# Pairing a minibinder with the strand and helix of a DUF1059 protein

This site on a bacterial DUF1059 domain-containing protein poses a mixed chemical problem. An exposed strand offers backbone hydrogen bonds, while the helix beside it sets small nonpolar side chains among glutamates. A binder has to cover the nonpolar surface without leaving polar groups buried and unpaired.

Target sequence: MGRKYVDCRDYPSDTNCTVALSADSEDELLEAAVQHAVAVHQHQDTPELRAQLKTMFKDGAPPA

Starting minibinder, 81 residues: HSMDAHVTNPAGNKVEATVRKEDGKIRVIITVNGRVVADEIVDTEDEATRIGERVAAGLPEDMRELFLTHFKIINRIVAAN

Predicted starting complex, target first:
Amino acid sequence: MGRKYVDCRDYPSDTNCTVALSADSEDELLEAAVQHAVAVHQHQDTPELRAQLKTMFKDGAPPA
Amino acid sequence: HSMDAHVTNPAGNKVEATVRKEDGKIRVIITVNGRVVADEIVDTEDEATRIGERVAAGLPEDMRELFLTHFKIINRIVAAN
Repeated sequence: MGRKYVDCRDYPSDTNCTVALSADSEDELLEAAVQHAVAVHQHQDTPELRAQLKTMFKDGAPPA
Repeated sequence: HSMDAHVTNPAGNKVEATVRKEDGKIRVIITVNGRVVADEIVDTEDEATRIGERVAAGLPEDMRELFLTHFKIINRIVAAN
């Protein structure tokens, strides 16, 4: 499985978040994305949040 | 396994950290505006955290906590796997 990423810049409805995360493993990326969402966006770690975050993952690397 | 975190600020500064497991050790690579400022192999999550703290202290003030928070996130996940 190739690398995946999630980039907060793709979702302007949030605050001006400039963080992007990438990983070789989708499971690792999900854990990082959850902790980011809790720490930066004050979300709660719920099955619903995790499902939403998985829909946001893209293949490859974030744009420069 | 390898994880990256990218953080930018309004001035256009970009900080990227890569943390990966190598032969039971942790490799930490951090770039600031495309220039490598750390490339080290350490034994423990705590040692890697100190590298992140050193680099964060040298960043523009508006990036320090955001970078360090996300460096610690990827470091902990890599160290646990």

The binder's first strand runs along target T18 to D24, and its second helix lays L66, H70, I73 and I77 against target V19 and the target helix. Nothing here is measured in a lab: a computational model predicts the structures and judges each effect. Each variant is compared with its parent, the best design up to that point.

## 1. D4L and H6E

Binder D4 forms a salt bridge with target R3, and binder H6 rests on target A20. Changing both is predicted to be tolerated, and the parent stays. Those contacts go, L4 leans on target S22, and both positions keep their backbone bonds. Binder T8 adds backbone pairing with target T18, so the main chain may be what holds this strand.

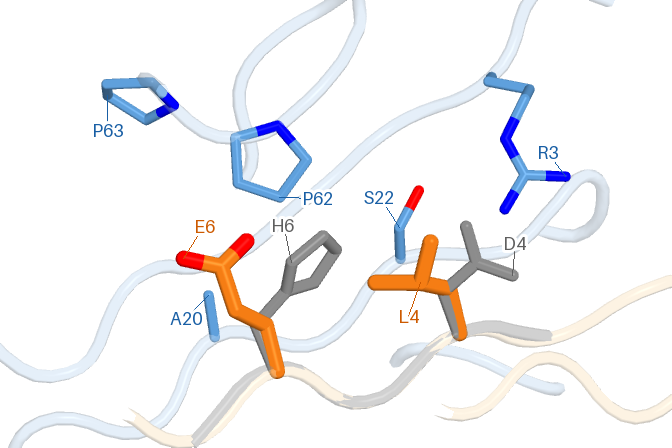
D4L and H6E, with old side chains gray, new ones orange, and target R3, A20, S22, P62 and P63 blue. Throughout, dashed lines are the polar contacts of just the one model drawn; the text follows the consensus of the predictions, so the two can differ.

## 2. N81Y

The binder's last residue, N81, hydrogen-bonds to target E28. Tyrosine scores level with the parent and is not kept. It lies against target E28 without the bond, perhaps trading one modest contact for another.

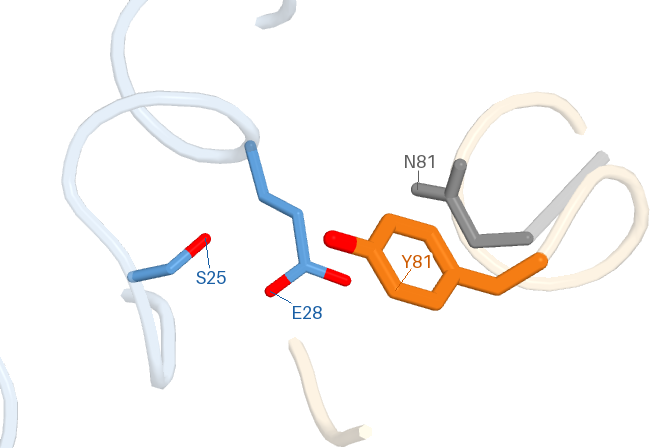
N81Y beside target S25 and E28.

## 3. N81H

Histidine now replaces the same partner of target E28. The calculation is indifferent, and N81 stays. H81 only grazes the glutamate, which suggests that the terminal hydrogen bond contributes little.

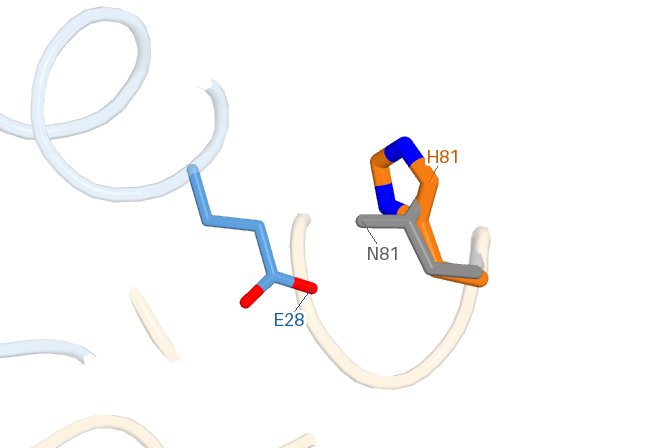
N81H beside target E28.

## 4. M3Y and D4L

Binder M3 sits against target A23 and E28, next to the bridge from D4 to target R3. The pair is predicted to be neutral and is set aside. Y3 also reaches target A32 and bonds to the backbone of target E28. The salt bridge disappears, however, as do contacts made by binder S2, I77 and N81, so gains and losses may cancel.

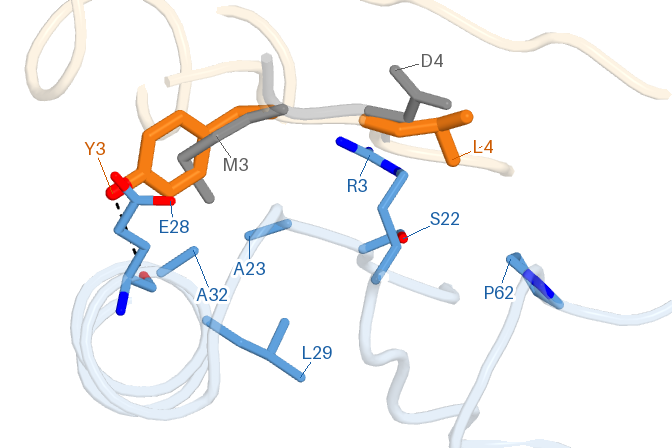
M3Y and D4L among target R3, S22, A23, E28 and A32.

## 5. D4L

This change on its own removes the acid facing target R3. The modelled interaction holds steady, and the parent is retained. Leucine keeps the backbone bond to target S22 and nestles against that residue, so the salt bridge appears replaceable.

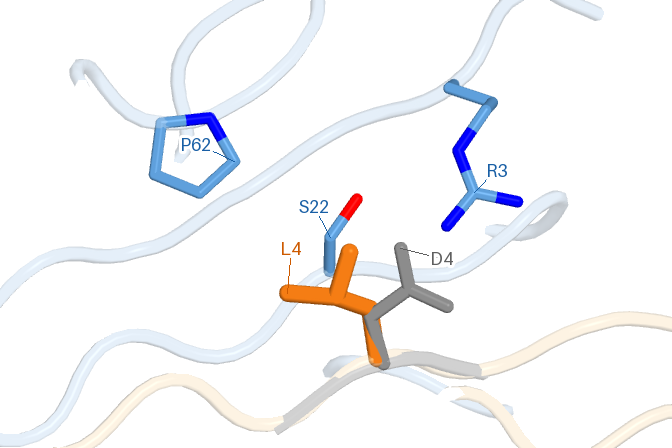
D4L with target R3, S22 and P62.

## 6. T69F

T69, on the binder's second helix, just brushes target A39. Phenylalanine is expected neither to help nor to hurt, and is not adopted. Its ring does settle on that alanine, but the patch may be too small to matter.

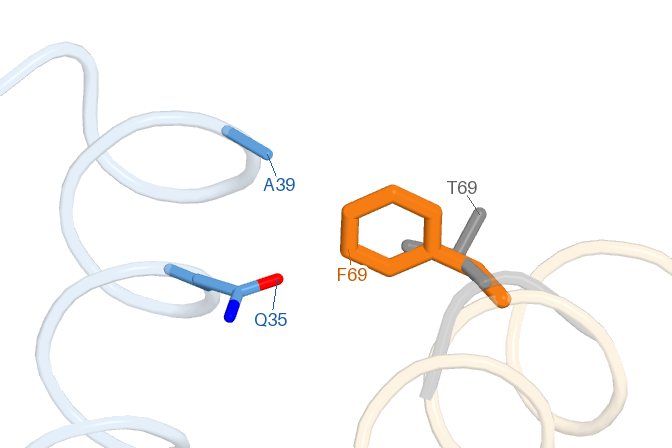
T69F near target Q35 and A39.

## 7. D4E and I77V

Binder D4 pairs with target R3, while I77 covers target E28, E31 and A32. The variant scores about the same as the parent, which stays. E4 preserves the bridge and adds a hydrogen bond to target S22, and V77 touches the same helix residues as isoleucine. Both changes conserve the chemistry, which probably explains the tolerance.

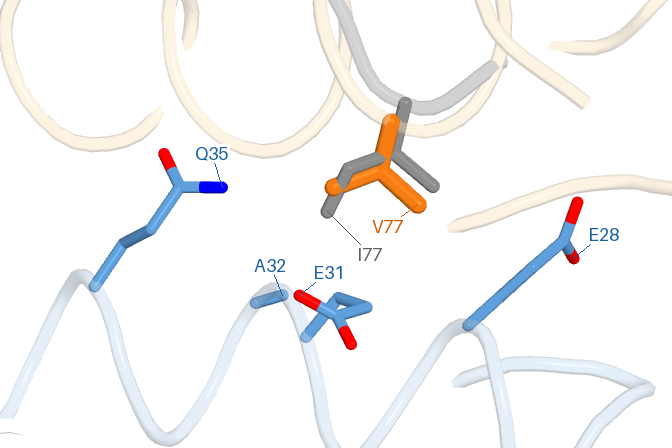
I77V against target E28, E31, A32 and Q35.

## 8. R76M and I77K

Binder R76 has no lasting contact with the target, whereas I77 lies over target A32 and the nearby glutamates. The combination is disfavored by the calculation and dropped. K77 forms a salt bridge with target E31 but leaves target E28 and A32, and M76 hardly reaches target Q35. Lost nonpolar cover is a plausible cause, although neither change is tested alone.

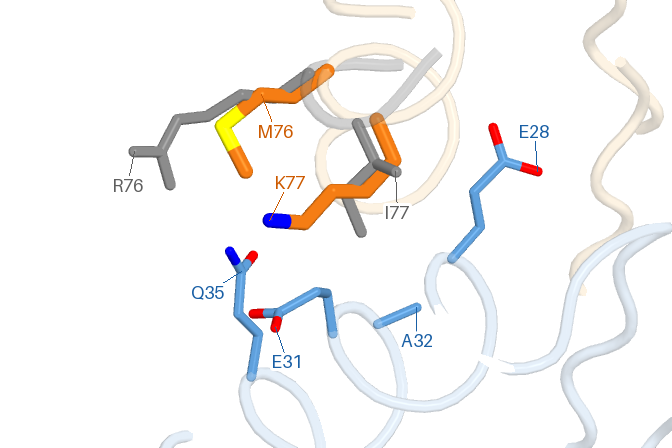
R76M and I77K facing target E28, E31, A32 and Q35.

## 9. H1S and K14R

Binder H1 lies against target E28 and hydrogen-bonds to it, and K14, on the second strand, skims target A64. The modelled interaction gets stronger, and this variant becomes the parent. S1 keeps the hydrogen bond with less bulk, while R14 makes fuller contact with target A64. Either change could be responsible, or both.

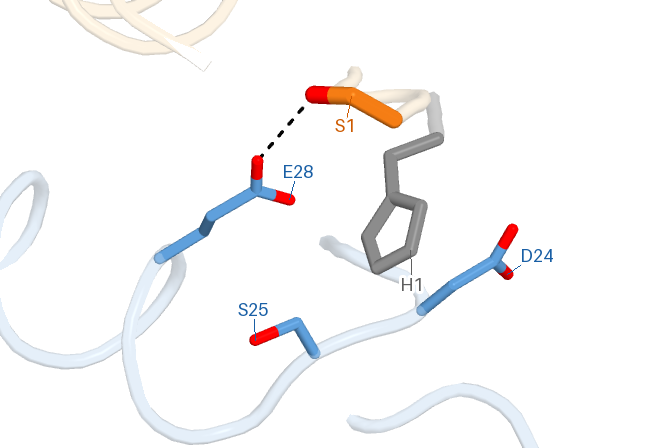
H1S with target D24, S25 and E28.

## 10. S2E and T8S

Binder S2 bonds through its backbone to target R3 and D24, as T8 does to target T18. The changes are predicted to be tolerated but are not carried forward. S8 keeps its backbone bond. E2 gains a bridge to target R3 as binder D4 loses one, and sits near the like charge of target D24, so there is probably no net electrostatic benefit.

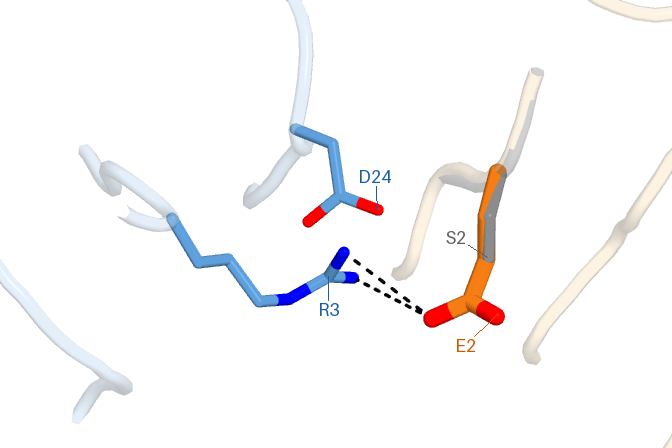
S2E near target R3 and D24.

## 11. S1R and I74M

Binder S1 hydrogen-bonds to target E28, and I74 makes marginal contact with target L21. This variant scores below the parent and is discarded. R1 rests on target S25 instead of pairing with the glutamate, and M74 finds no stable partner. The cost may come from the lost bond or from altered packing around the binder's helix.

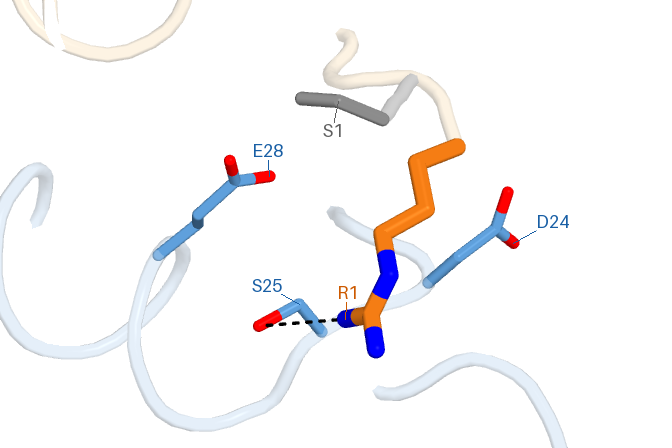
S1R with target D24, S25 and E28.

## 12. D4E

The binder acid that pairs with target R3 grows by one methylene. The predicted effect is negligible, so D4 remains. E4 retains the bridge and adds a hydrogen bond to target S22, possibly offset by binder S2 losing its backbone pairing with target D24.

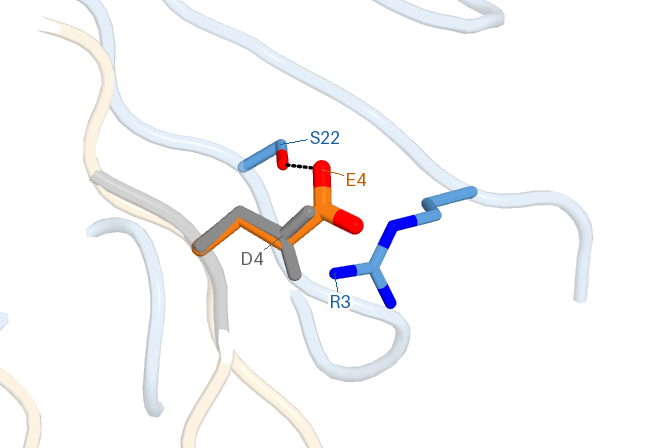
D4E with target R3 and S22.

## 13. L66W

L66, on the binder's second helix, meets target V19. Tryptophan is predicted to be damaging, and leucine stays. W66 spreads over target C17, V19 and V40 and hydrogen-bonds to target T18, so the contacts do not explain the result. The rigid ring may be hard to accommodate without strain.

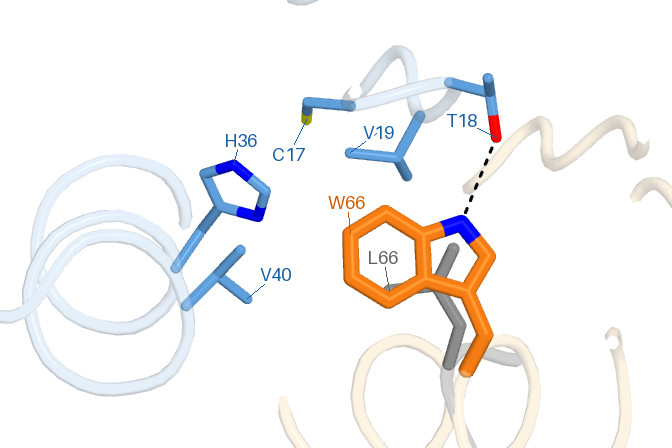
L66W among target C17, T18, V19, H36 and V40.

## 14. S2A and L66M

Binder S2 makes backbone bonds with target R3 and D24, and L66 touches target V19. The variant scores on a par with the parent, which is kept. A2 holds only the bond to target D24, while M66 spans target V19 and V40. A flexible nonpolar chain seems to fit where tryptophan does not.

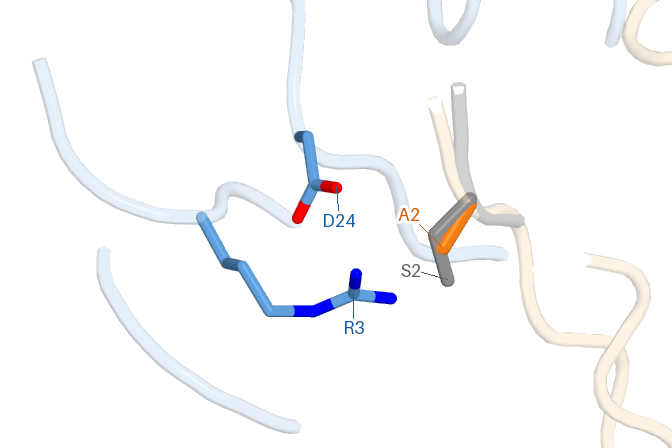
S2A near target R3 and D24.

## 15. H6Y

In the parent, binder H6 holds target A20 only through a backbone bond. Tyrosine is favored by the calculation and passes into the new parent. Y6 keeps that bond, lays its ring against target A20, L21 and P62, and hydrogen-bonds to target S22. Binder T8 also gains a bond to target T18. The longer aromatic side chain likely helps by covering nonpolar surface while placing its hydroxyl near a polar partner.

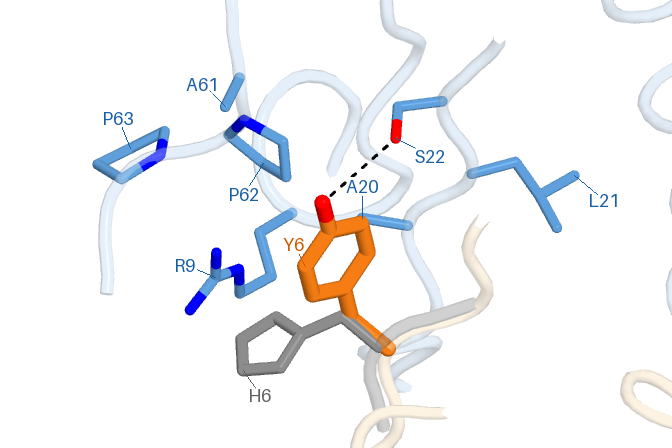
H6Y with target A20, L21, S22 and P62.

## 16. Y6I

Isoleucine replaces the binder ring that contacts target A20, L21, S22 and P62. The modelled interaction gets weaker, so Y6 is retained. I6 still touches target A20 and P62 but loses target L21 and the bond to target S22. Hydrophobicity alone appears insufficient without tyrosine's reach or hydroxyl.

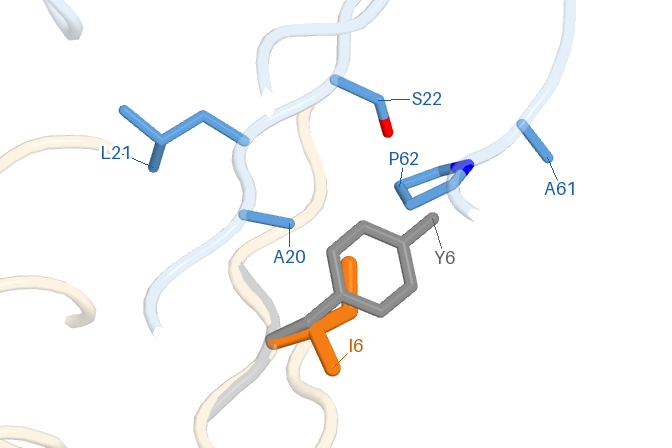
Y6I with target A20, L21, S22, A61 and P62.

## 17. T8Q

Binder T8 bonds to target T18 through both backbone and side chain. Glutamine makes no clear difference to the calculation and is left out. Only the backbone bond survives, suggesting, as serine does, that this side chain matters little.

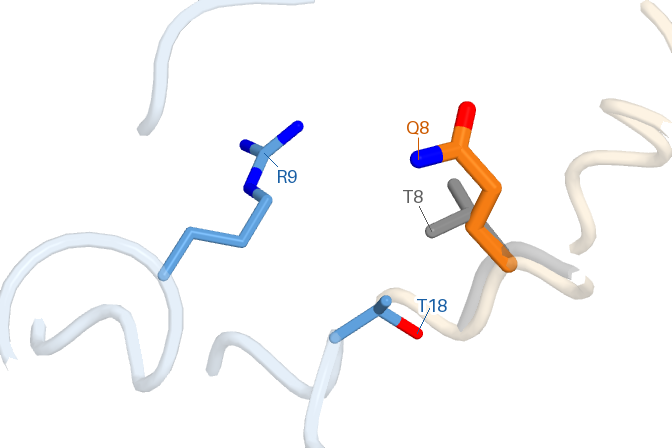
T8Q beside target R9 and T18.

## 18. A5K and R14M

Binder A5 lightly touches target A20 and L21, and R14 lies at the fringe of target P63 and A64. The variant scores far below the parent and is rejected. K5 gains no contact, and M14 loses touch with the target. Binder Y6 lets go of target L21 and S22, and T8 loses a bond to target T18. A long, charged side chain at position 5 may disturb the paired strand, though the loss of R14 could also contribute.

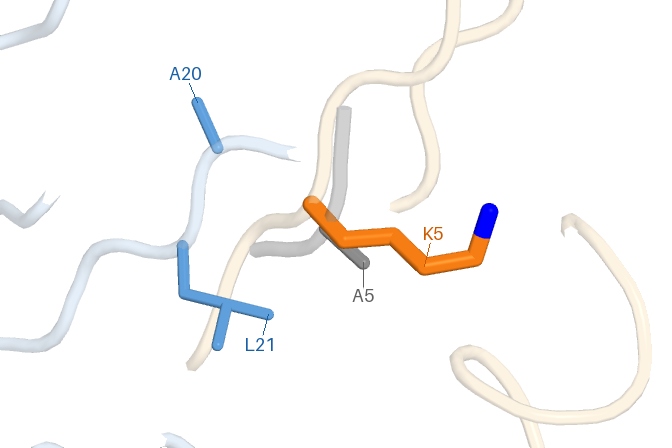
A5K next to target A20 and L21.

## 19. I77V

Binder I77, over target E28, E31 and A32, is shortened by one carbon. Valine is predicted to be tolerated, and the parent stands. V77 keeps the same partners while binder M3 extends to target L29 and A32, perhaps making up for the smaller side chain.

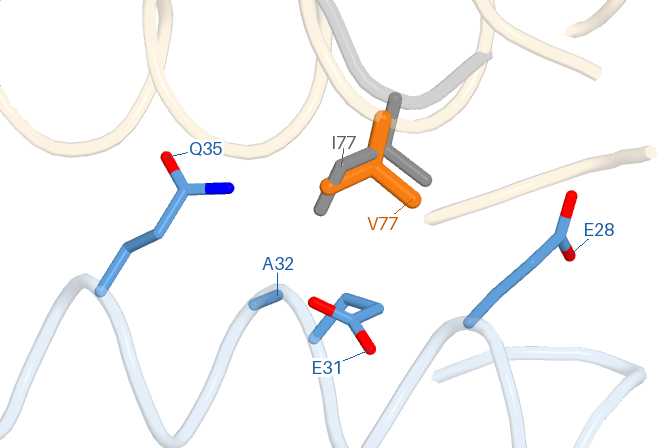
I77V facing target E28, E31, A32 and Q35.

## The resulting design

The best design carries H1S, H6Y and K14R. It scores far above the start, and its interface is predicted with confidence.

Final sequence: SSMDAYVTNPAGNRVEATVRKEDGKIRVIITVNGRVVADEIVDTEDEATRIGERVAAGLPEDMRELFLTHFKIINRIVAAN

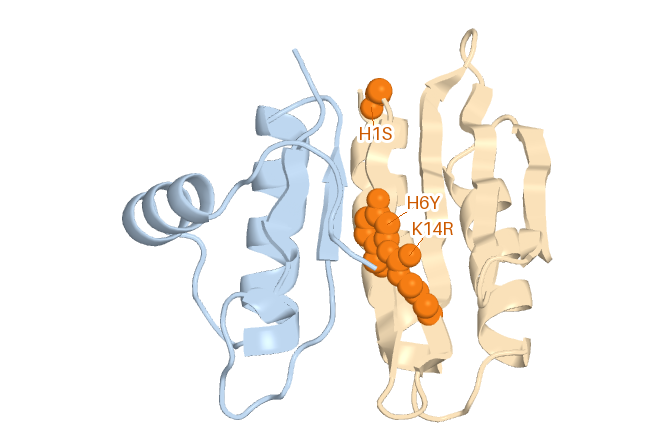
The whole complex, with the target pale blue, the binder pale orange, and binder S1, Y6 and R14 as orange spheres.

## What this target asks of a binder

The predictions favor a binder strand whose positions 2, 4, 6 and 8 make backbone bonds along target D24, S22, A20 and T18. Side chains at 2, 4 and 8 have some freedom. Position 6 does best with tyrosine, which reaches both the target strand and target P62. Serine at 1 and arginine at 14 are favored as a pair.

On the binder helix, the predictions favor moderate nonpolar side chains: leucine or methionine at 66 against target V19, and isoleucine or valine at 77 over target A32. Binder H70 bonds to target H36 and I73 covers target A32 and Q35, but neither is varied.

The calculation argues against tryptophan at binder position 66 and isoleucine in place of Y6. Lysine at 77, arginine at 1 and especially lysine at 5 also warrant caution, although each is seen only alongside a second change. Extra contact at binder position 69, or a ring at 81, brings no predicted gain.